Mutating a nanobody against a putative bacterial nucleotidyltransferase

The target is a putative nucleotidyltransferase from bacteria: MRQKGLEIKEQYLKVNKDTGLTDAEVNAINTVFKRHPKIGSAVLFGSRAKGNYKNGSDIDIALKGKGLLLMDILDISIDLEDLMFPYKFDIVAYDRIDEKDLIEHIDRVGIRFYKRTA

The starting nanobody, numbered sequentially along its chain, is: EVQLLESGGGLVQPGGSLRLSCAASGRTLSGYNMAWFRQAPGKERELVSEITSKGSTEYADSVKGRFTISRDNSKNTLYLQMNSLKPEDTAVYYCNAQRYTLEKRENYWGQGTLVTVSS

The predicted pose of the binder on its target:
């Protein structure tokens, strides 16, 4: 578990990649995350993180933070859908993921695009 | 895929108890996070309780101490024990199953069972 933490840190230092999201879209999403103090960081995964997205591809986000419950994920999802983007958000709490293949994908391919600052 | 069927709803007096069941078919529930939601007339659907695939539980503040969620993976069934029922618990109760995999998000709903708490 802690070895994956080191790997995640390296992924979070990656330079910008083509995810198909504009700076304005990223800023709007991050503004939503700032309103939810339990979110420590957010990791983009799936096709947008791999760079093989298509027009209309989902925005797959894993949220990291202490005490993220299903109630929190539901509230965050509502706020993201209120942005009225033409994309579907698929939001999951990282610590609530059970499938190892998905965890490994997020750890190795994921792109951190939000980190809470003090 | 997964089909969910709730049962156990009915009419009960304030202070009474009911036990809801949600039987799953199509696939085993062992990898799924399971939840009960409810929707009262004129209100939005709200989370009542969740039990994760690993057994961790969460409850809405309004039901803490009165409701108990549990699962029996060998019977492929989710339960909600509802005690000390109040008129504000009147709602249609829905079973929900979710799993996130590398390929897709799975999200299944039952058709609901009505609980009425009234004198």
């Amino acid at each position: 578990m802690r070895q994956k933490g080191l790997e995640i840190k390296e992924q979070y230092l990656k330079v910008n990649k083509d995810t198909g999201l504009t700076d304005a879209e990223v800023n709007a999403i991050n503004t939503v995350f700032k309103r939810h103090p339990k979110i420590g960081s957010a990791v983009l995964f799936g096709s947008r993180a791999k760079g093989n997205y298509k027009n209309g591809s989902d925005i797959d986000i894993a949220l990291k933070g202490k005490g993220l419950l299903l109630m929190d994920i539901l509230d965050i999802s509502i706020d993201l859908e209120d942005l009225m983007f033409p994309y579907k958000f698929d939001i999951v709490a990282y610590d609530r993921i059970d499938e190892k293949d998905l965890i490994e994908h997020i750890d190795r391919v994921g792109i951190r695009f939000y980190k809470r600052t003090a | 895929e997964v089909q969910l069927l709730e049962s156990g709803g009915g009419l009960v007096q304030p202070g009474g108890s009911l036990r809801l069941s949600c039987a799953a078919s199509g696939r085993t529930l062992s990898g799924y996070n399971m939840a009960w939601f409810r929707q009262a007339p004129g209100k939005e659907r709200e989370l009542v309780s969740e039990i994760t695939s690993k057994g961790s539980t969460e409850y809405a503040d309004s039901v803490k101490g009165r409701f108990t969620i549990s699962r029996d993976n060998s019977k492929n069934t989710l339960y909600l024990q509802m005690n000390s029922l109040k008129p504000e618990d009147t709602a249609v109760y829905y079973c929900n199953a979710q799993r996130y995999t590398l390929e897709k998000r799975e999200n299944y709903w039952g058709q609901g069972t009505l609980v009425t708490v009234s004198s």

Every structure and binding outcome here comes from computation, not measurement.

In silico, the p.Leu102Tyr variant's affinity declines relative to the starting design. Binder Leu102, in the CDR3 loop, rests against Asp101, Leu102 and His105 of a target helix. Tyrosine keeps the backbone hydrogen bond to target Glu99 but loses touch with target Leu102, suggesting that its long, flat side chain fits less well than branched leucine.

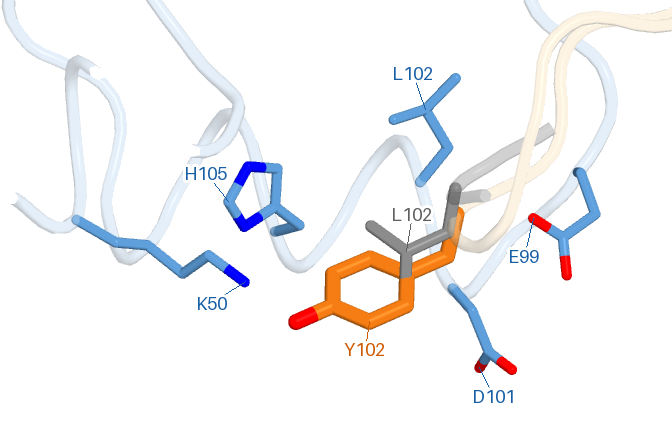
The p.Leu102Tyr site, with the old side chain in gray, the new in orange, and target residues including Asp101, Leu102 and His105 in blue. In every panel, a dashed line is a polar contact in that particular model; the text follows the consensus of the predictions, so the two can differ.

The p.Leu102Met substitution reduces predicted affinity for the target. Methionine reaches the same target residues as leucine, and binder Asn33 gains a hydrogen bond to the backbone of target Arg96, so the contacts do not explain the decline. Leucine stays.

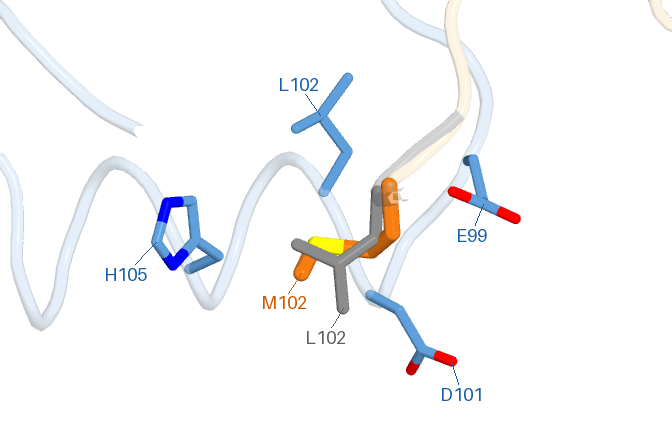
Mutation p.Leu102Met beside target Glu99, Asp101, Leu102 and His105.

Consider p.Tyr100Arg, which is predicted to improve binding. This CDR3 tyrosine lies against target Val92. Arginine keeps that contact, extends to target Phe45 and Leu102, and forms salt bridges with Asp60 and Asp90 on the target's strands. Binder Arg105 also gains a hydrogen bond to the backbone of target Ile91. Arginine probably suits this mixed surface because its hydrocarbon stem can cover nonpolar groups while its positive tip meets the carboxylates. This becomes the best design so far.

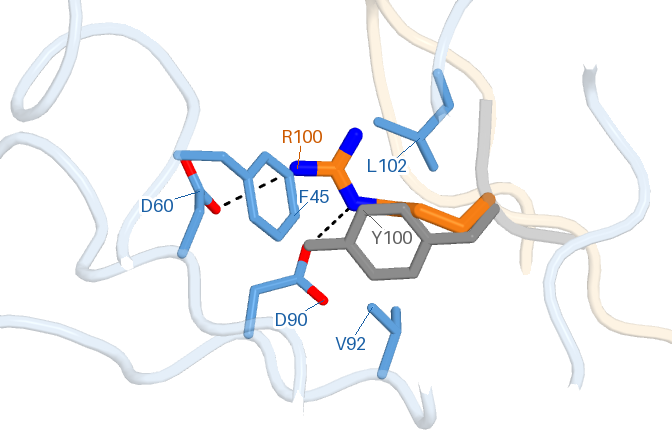
Mutation p.Tyr100Arg among target Phe45, Asp60, Asp90, Val92 and Leu102.

The effect of adding p.Asn33Phe on modelled binding is strongly detrimental. Asn33, in CDR1, only grazes target Arg96, whereas phenylalanine presses against it. Although contacts appear elsewhere, binder Leu47 parts from target Leu74, and binder Glu58 loses its hold on target Leu70. The bulky ring may shift how the nanobody sits, and it is not kept.

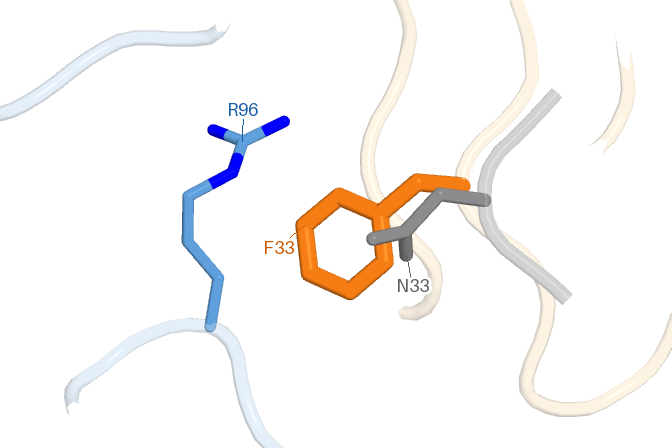
Mutation p.Asn33Phe next to target Arg96.

Should p.Gly31Ala be made, recognition of the target is expected to improve. This CDR1 position is peripheral: glycine brushes target Asp98, and alanine brushes target Glu99. Binder Lys54 now also leans against target Asp98. Such light contacts explain little, though alanine may help by restricting the loop's flexibility. Ala31 joins Arg100 in the best design so far.

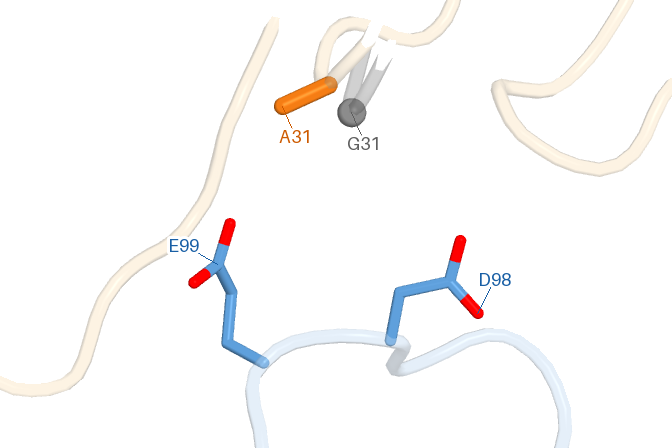
Mutation p.Gly31Ala near target Asp98 and Glu99.

In silico, the p.Asn33Gly variant's affinity falls below that of the best design so far. Glycine gives up the faint contact with target Arg96. Binder Glu58 also loses its hydrogen bonds to the backbone of target Leu70 and Met71, although binder Glu50 picks up a bond to that Leu70. Since both enlarging and removing the side chain disturb Glu58, Asn33 may help position the binder indirectly, and it is retained.

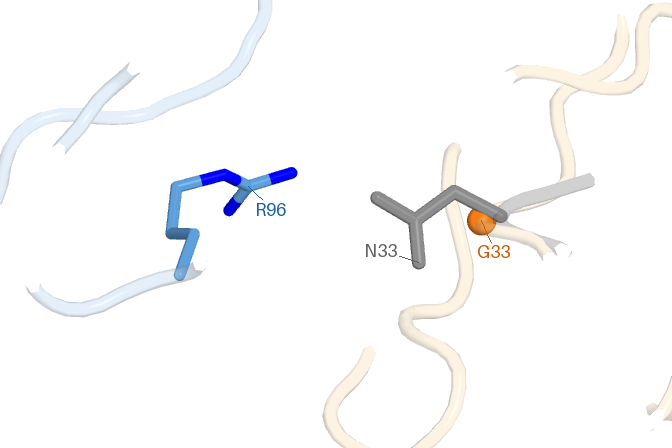
Mutation p.Asn33Gly next to target Arg96.

The p.Thr52Leu substitution sharply reduces predicted affinity. Thr52, in CDR2, scarcely reaches target Arg96, while leucine lies against it. Binder Lys54 gains hydrogen bonds to the backbone of target Asp95 and Ile97, but binder Leu47 leaves target Leu74 and binder Glu58 loses its bond to target Met71. As with phenylalanine at position 33, bulk beside Arg96 seems to unsettle contacts farther away. Threonine stays.

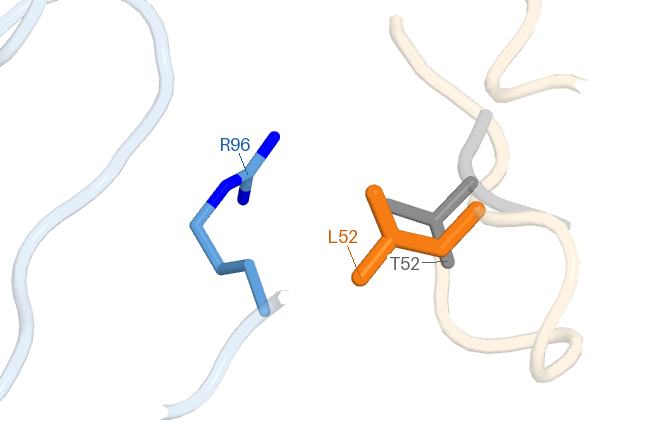
Mutation p.Thr52Leu beside target Arg96.

Consider p.Ser53Asn, which leaves computed binding about the same. Either small polar side chain at this CDR2 position makes a hydrogen bond to Asp98 in a target loop, which plausibly makes them interchangeable. Serine is carried forward.

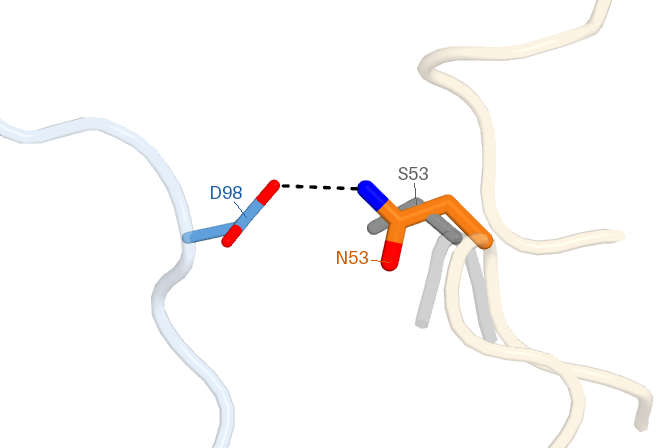
Mutation p.Ser53Asn with target Asp98.

The effect of p.Arg100Leu on predicted binding is detrimental. Leucine still touches target Val92 and Leu102, but it misses Phe45 and cannot form salt bridges with Asp60 and Asp90. The bridge from binder Arg99 to target Glu99 also disappears. Nonpolar contact appears to supply only part of what this site prefers, and arginine remains.

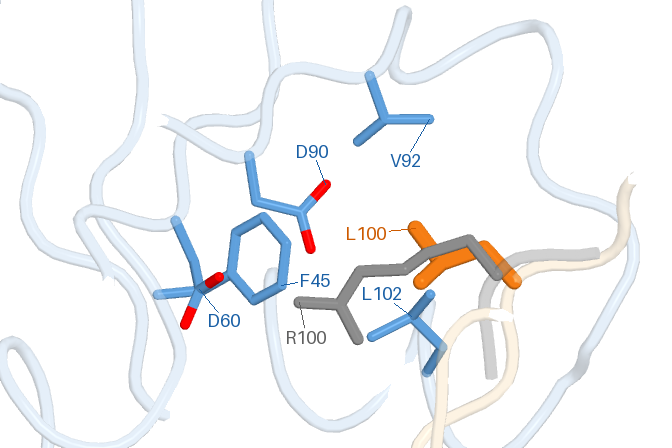
Mutation p.Arg100Leu among target Phe45, Asp60, Asp90, Val92 and Leu102.

Should p.Ala31Pro be made, recognition of the target is expected to continue essentially unaltered. Proline has no lasting target contact, so alanine's light touch on target Glu99 seems dispensable. Both residues restrict the backbone more than glycine, consistent with an effect on loop shape. Alanine is kept.

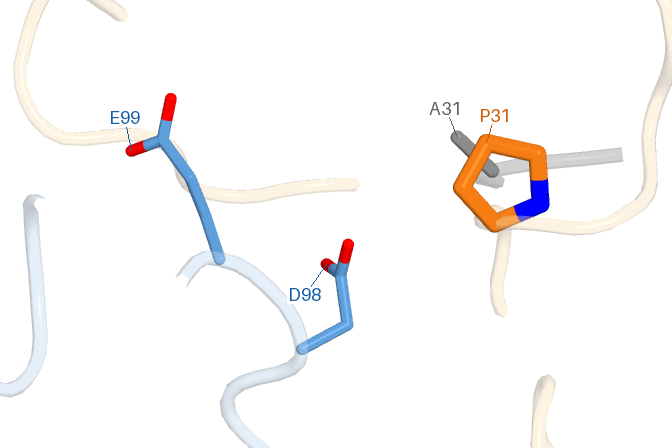
Mutation p.Ala31Pro near target Asp98 and Glu99.

In silico, the p.Glu50Ile variant's affinity declines relative to the best design so far. Glu50, in CDR2, touches target Leu70 and forms a salt bridge with target Arg96. Isoleucine preserves only the Leu70 contact, and binder Leu47 loses its own contact with that residue. Binder Glu58 takes up a bridge to Arg96, apparently without making good the loss. Glu50 stays.

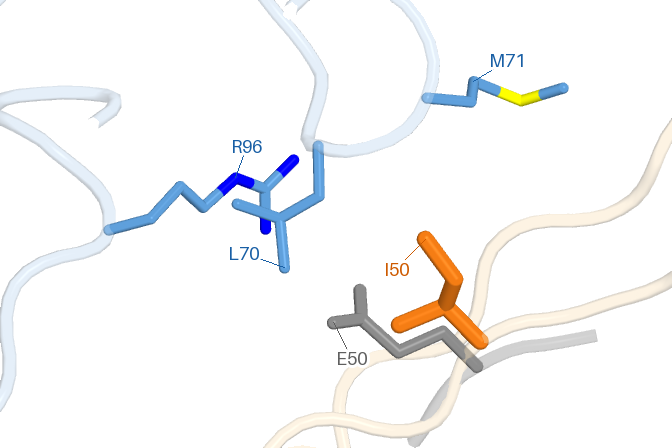
Mutation p.Glu50Ile with target Leu70, Met71 and Arg96.

The p.Glu58Leu substitution greatly reduces predicted affinity. Glu58, in CDR2, lies against target Leu69 and Leu70 and hydrogen-bonds to the backbone of Leu70 and Met71, where a helix begins. A carboxylate is well suited to the exposed amide groups at the start of a helix. Leucine's side chain cannot accept such bonds and touches only Leu69, while binder Leu47 separates from target Leu74. The mutation is dropped.

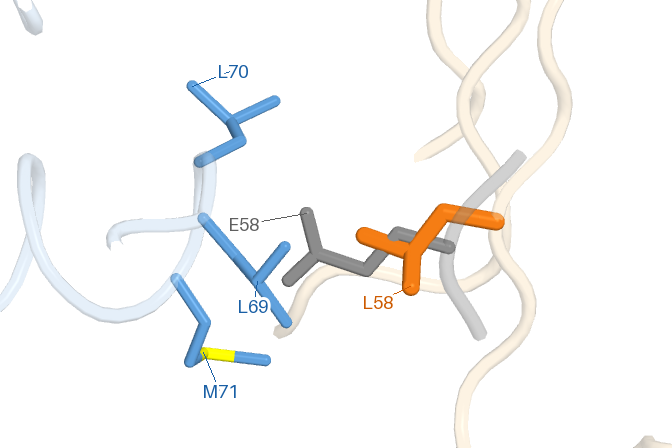
Mutation p.Glu58Leu beside target Leu69, Leu70 and Met71.

Consider p.Arg100Phe, which worsens modelled binding. Like the original tyrosine, phenylalanine contacts only target Val92. The salt bridges to target Asp60 and Asp90 vanish, as does that between binder Arg99 and target Glu99. With tyrosine, leucine and phenylalanine all behind it, arginine probably owes its advantage to charge and reach, and it stays.

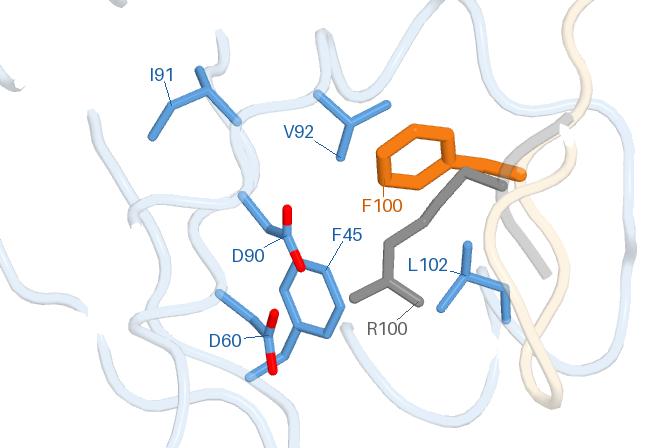
Mutation p.Arg100Phe among target Phe45, Asp60, Asp90, Ile91, Val92 and Leu102.

The effect of p.Leu102Asp on predicted binding is severely detrimental. Aspartate still meets target Asp101 and Leu102, but loses His105 and sets a negative charge close to that of Asp101. Binder Arg100 also loses close packing with target Asp90 and Val92, and binder Arg105 its bond to target Ile91. Charge repulsion and reduced nonpolar contact probably combine to disturb CDR3. Leucine is retained.

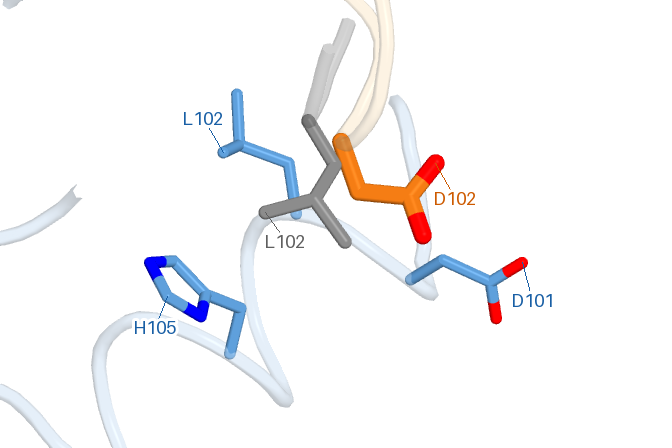
Mutation p.Leu102Asp beside target Asp101, Leu102 and His105.

Should p.Glu58Thr be made, recognition of the target is expected to deteriorate. Threonine touches target Leu69 but makes none of glutamate's bonds to the backbone of Leu70 and Met71, and binder Arg105 loses its bond to target Ile91. Although polar, threonine is probably too short to stand in for glutamate, and it is not adopted.

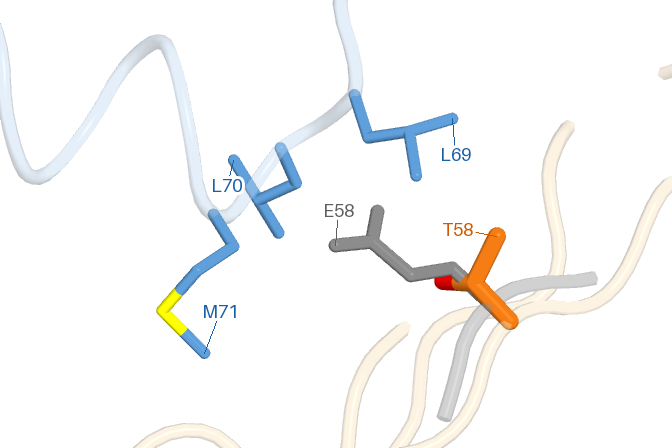
Mutation p.Glu58Thr beside target Leu69, Leu70 and Met71.

In silico, the p.Glu58Phe variant's affinity falls far below that of the best design so far. The ring keeps only the contact with target Leu69. Binder Phe37 gains contact with target Leu70, but binder Leu47 loses target Leu74 and binder Arg105 loses its bond to target Ile91. Every replacement for Glu58 forfeits the bonds to the helix backbone. Leucine and phenylalanine also break the Leu47 contact, which may be why they fare worse than threonine. Glutamate stays.

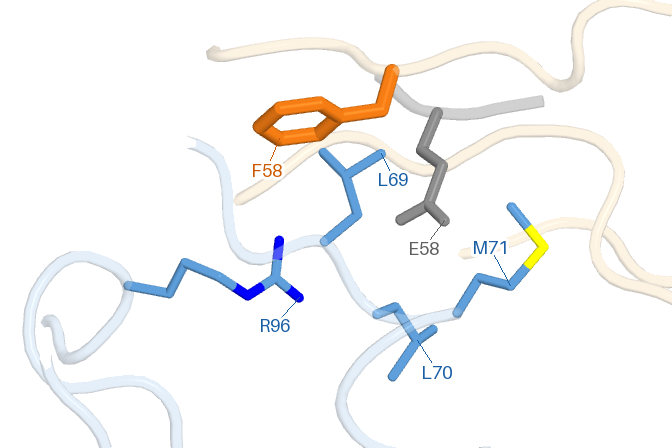
Mutation p.Glu58Phe with target Leu69, Leu70, Met71 and Arg96.

The best design overall is p.Gly31Ala + p.Tyr100Arg, with a confidently modelled interface and far better predicted binding than the start: EVQLLESGGGLVQPGGSLRLSCAASGRTLSAYNMAWFRQAPGKERELVSEITSKGSTEYADSVKGRFTISRDNSKNTLYLQMNSLKPEDTAVYYCNAQRRTLEKRENYWGQGTLVTVSS

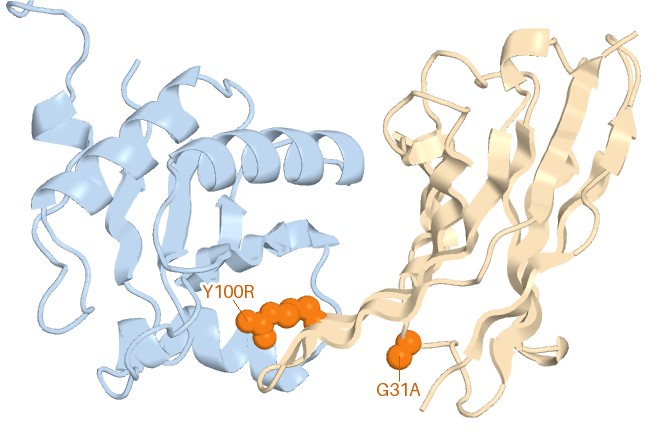
The final complex, with the target in pale blue, the binder in pale orange, and the side chains from p.Gly31Ala + p.Tyr100Arg as orange spheres.

Against this target, the predictions favor a CDR3 with a long, positive side chain at position 100, where arginine pairs with target Asp60 and Asp90 and covers their nonpolar neighbors. At binder position 102 they favor leucine against the helix bearing target Asp101, Leu102 and His105. In CDR2 they favor glutamate at 58 for the backbone of target Leu70 and Met71, glutamate at 50 for target Arg96, and a small hydrogen-bonding residue at 53 for target Asp98. At binder position 31, alanine or proline is preferred to glycine. Framework Phe37 and Leu47 cover the nonpolar face around target Leu74, and binder Lys54, Arg99 and Arg105 pair with target carboxylates, though none of these is varied here.

The predictions disfavor uncharged replacements at binder positions 50, 58 and 100, bulky residues at 33 or 52, glycine at 33, and tyrosine, methionine or especially aspartate at 102. They also suggest judging any new contact by what it costs across the rest of the interface.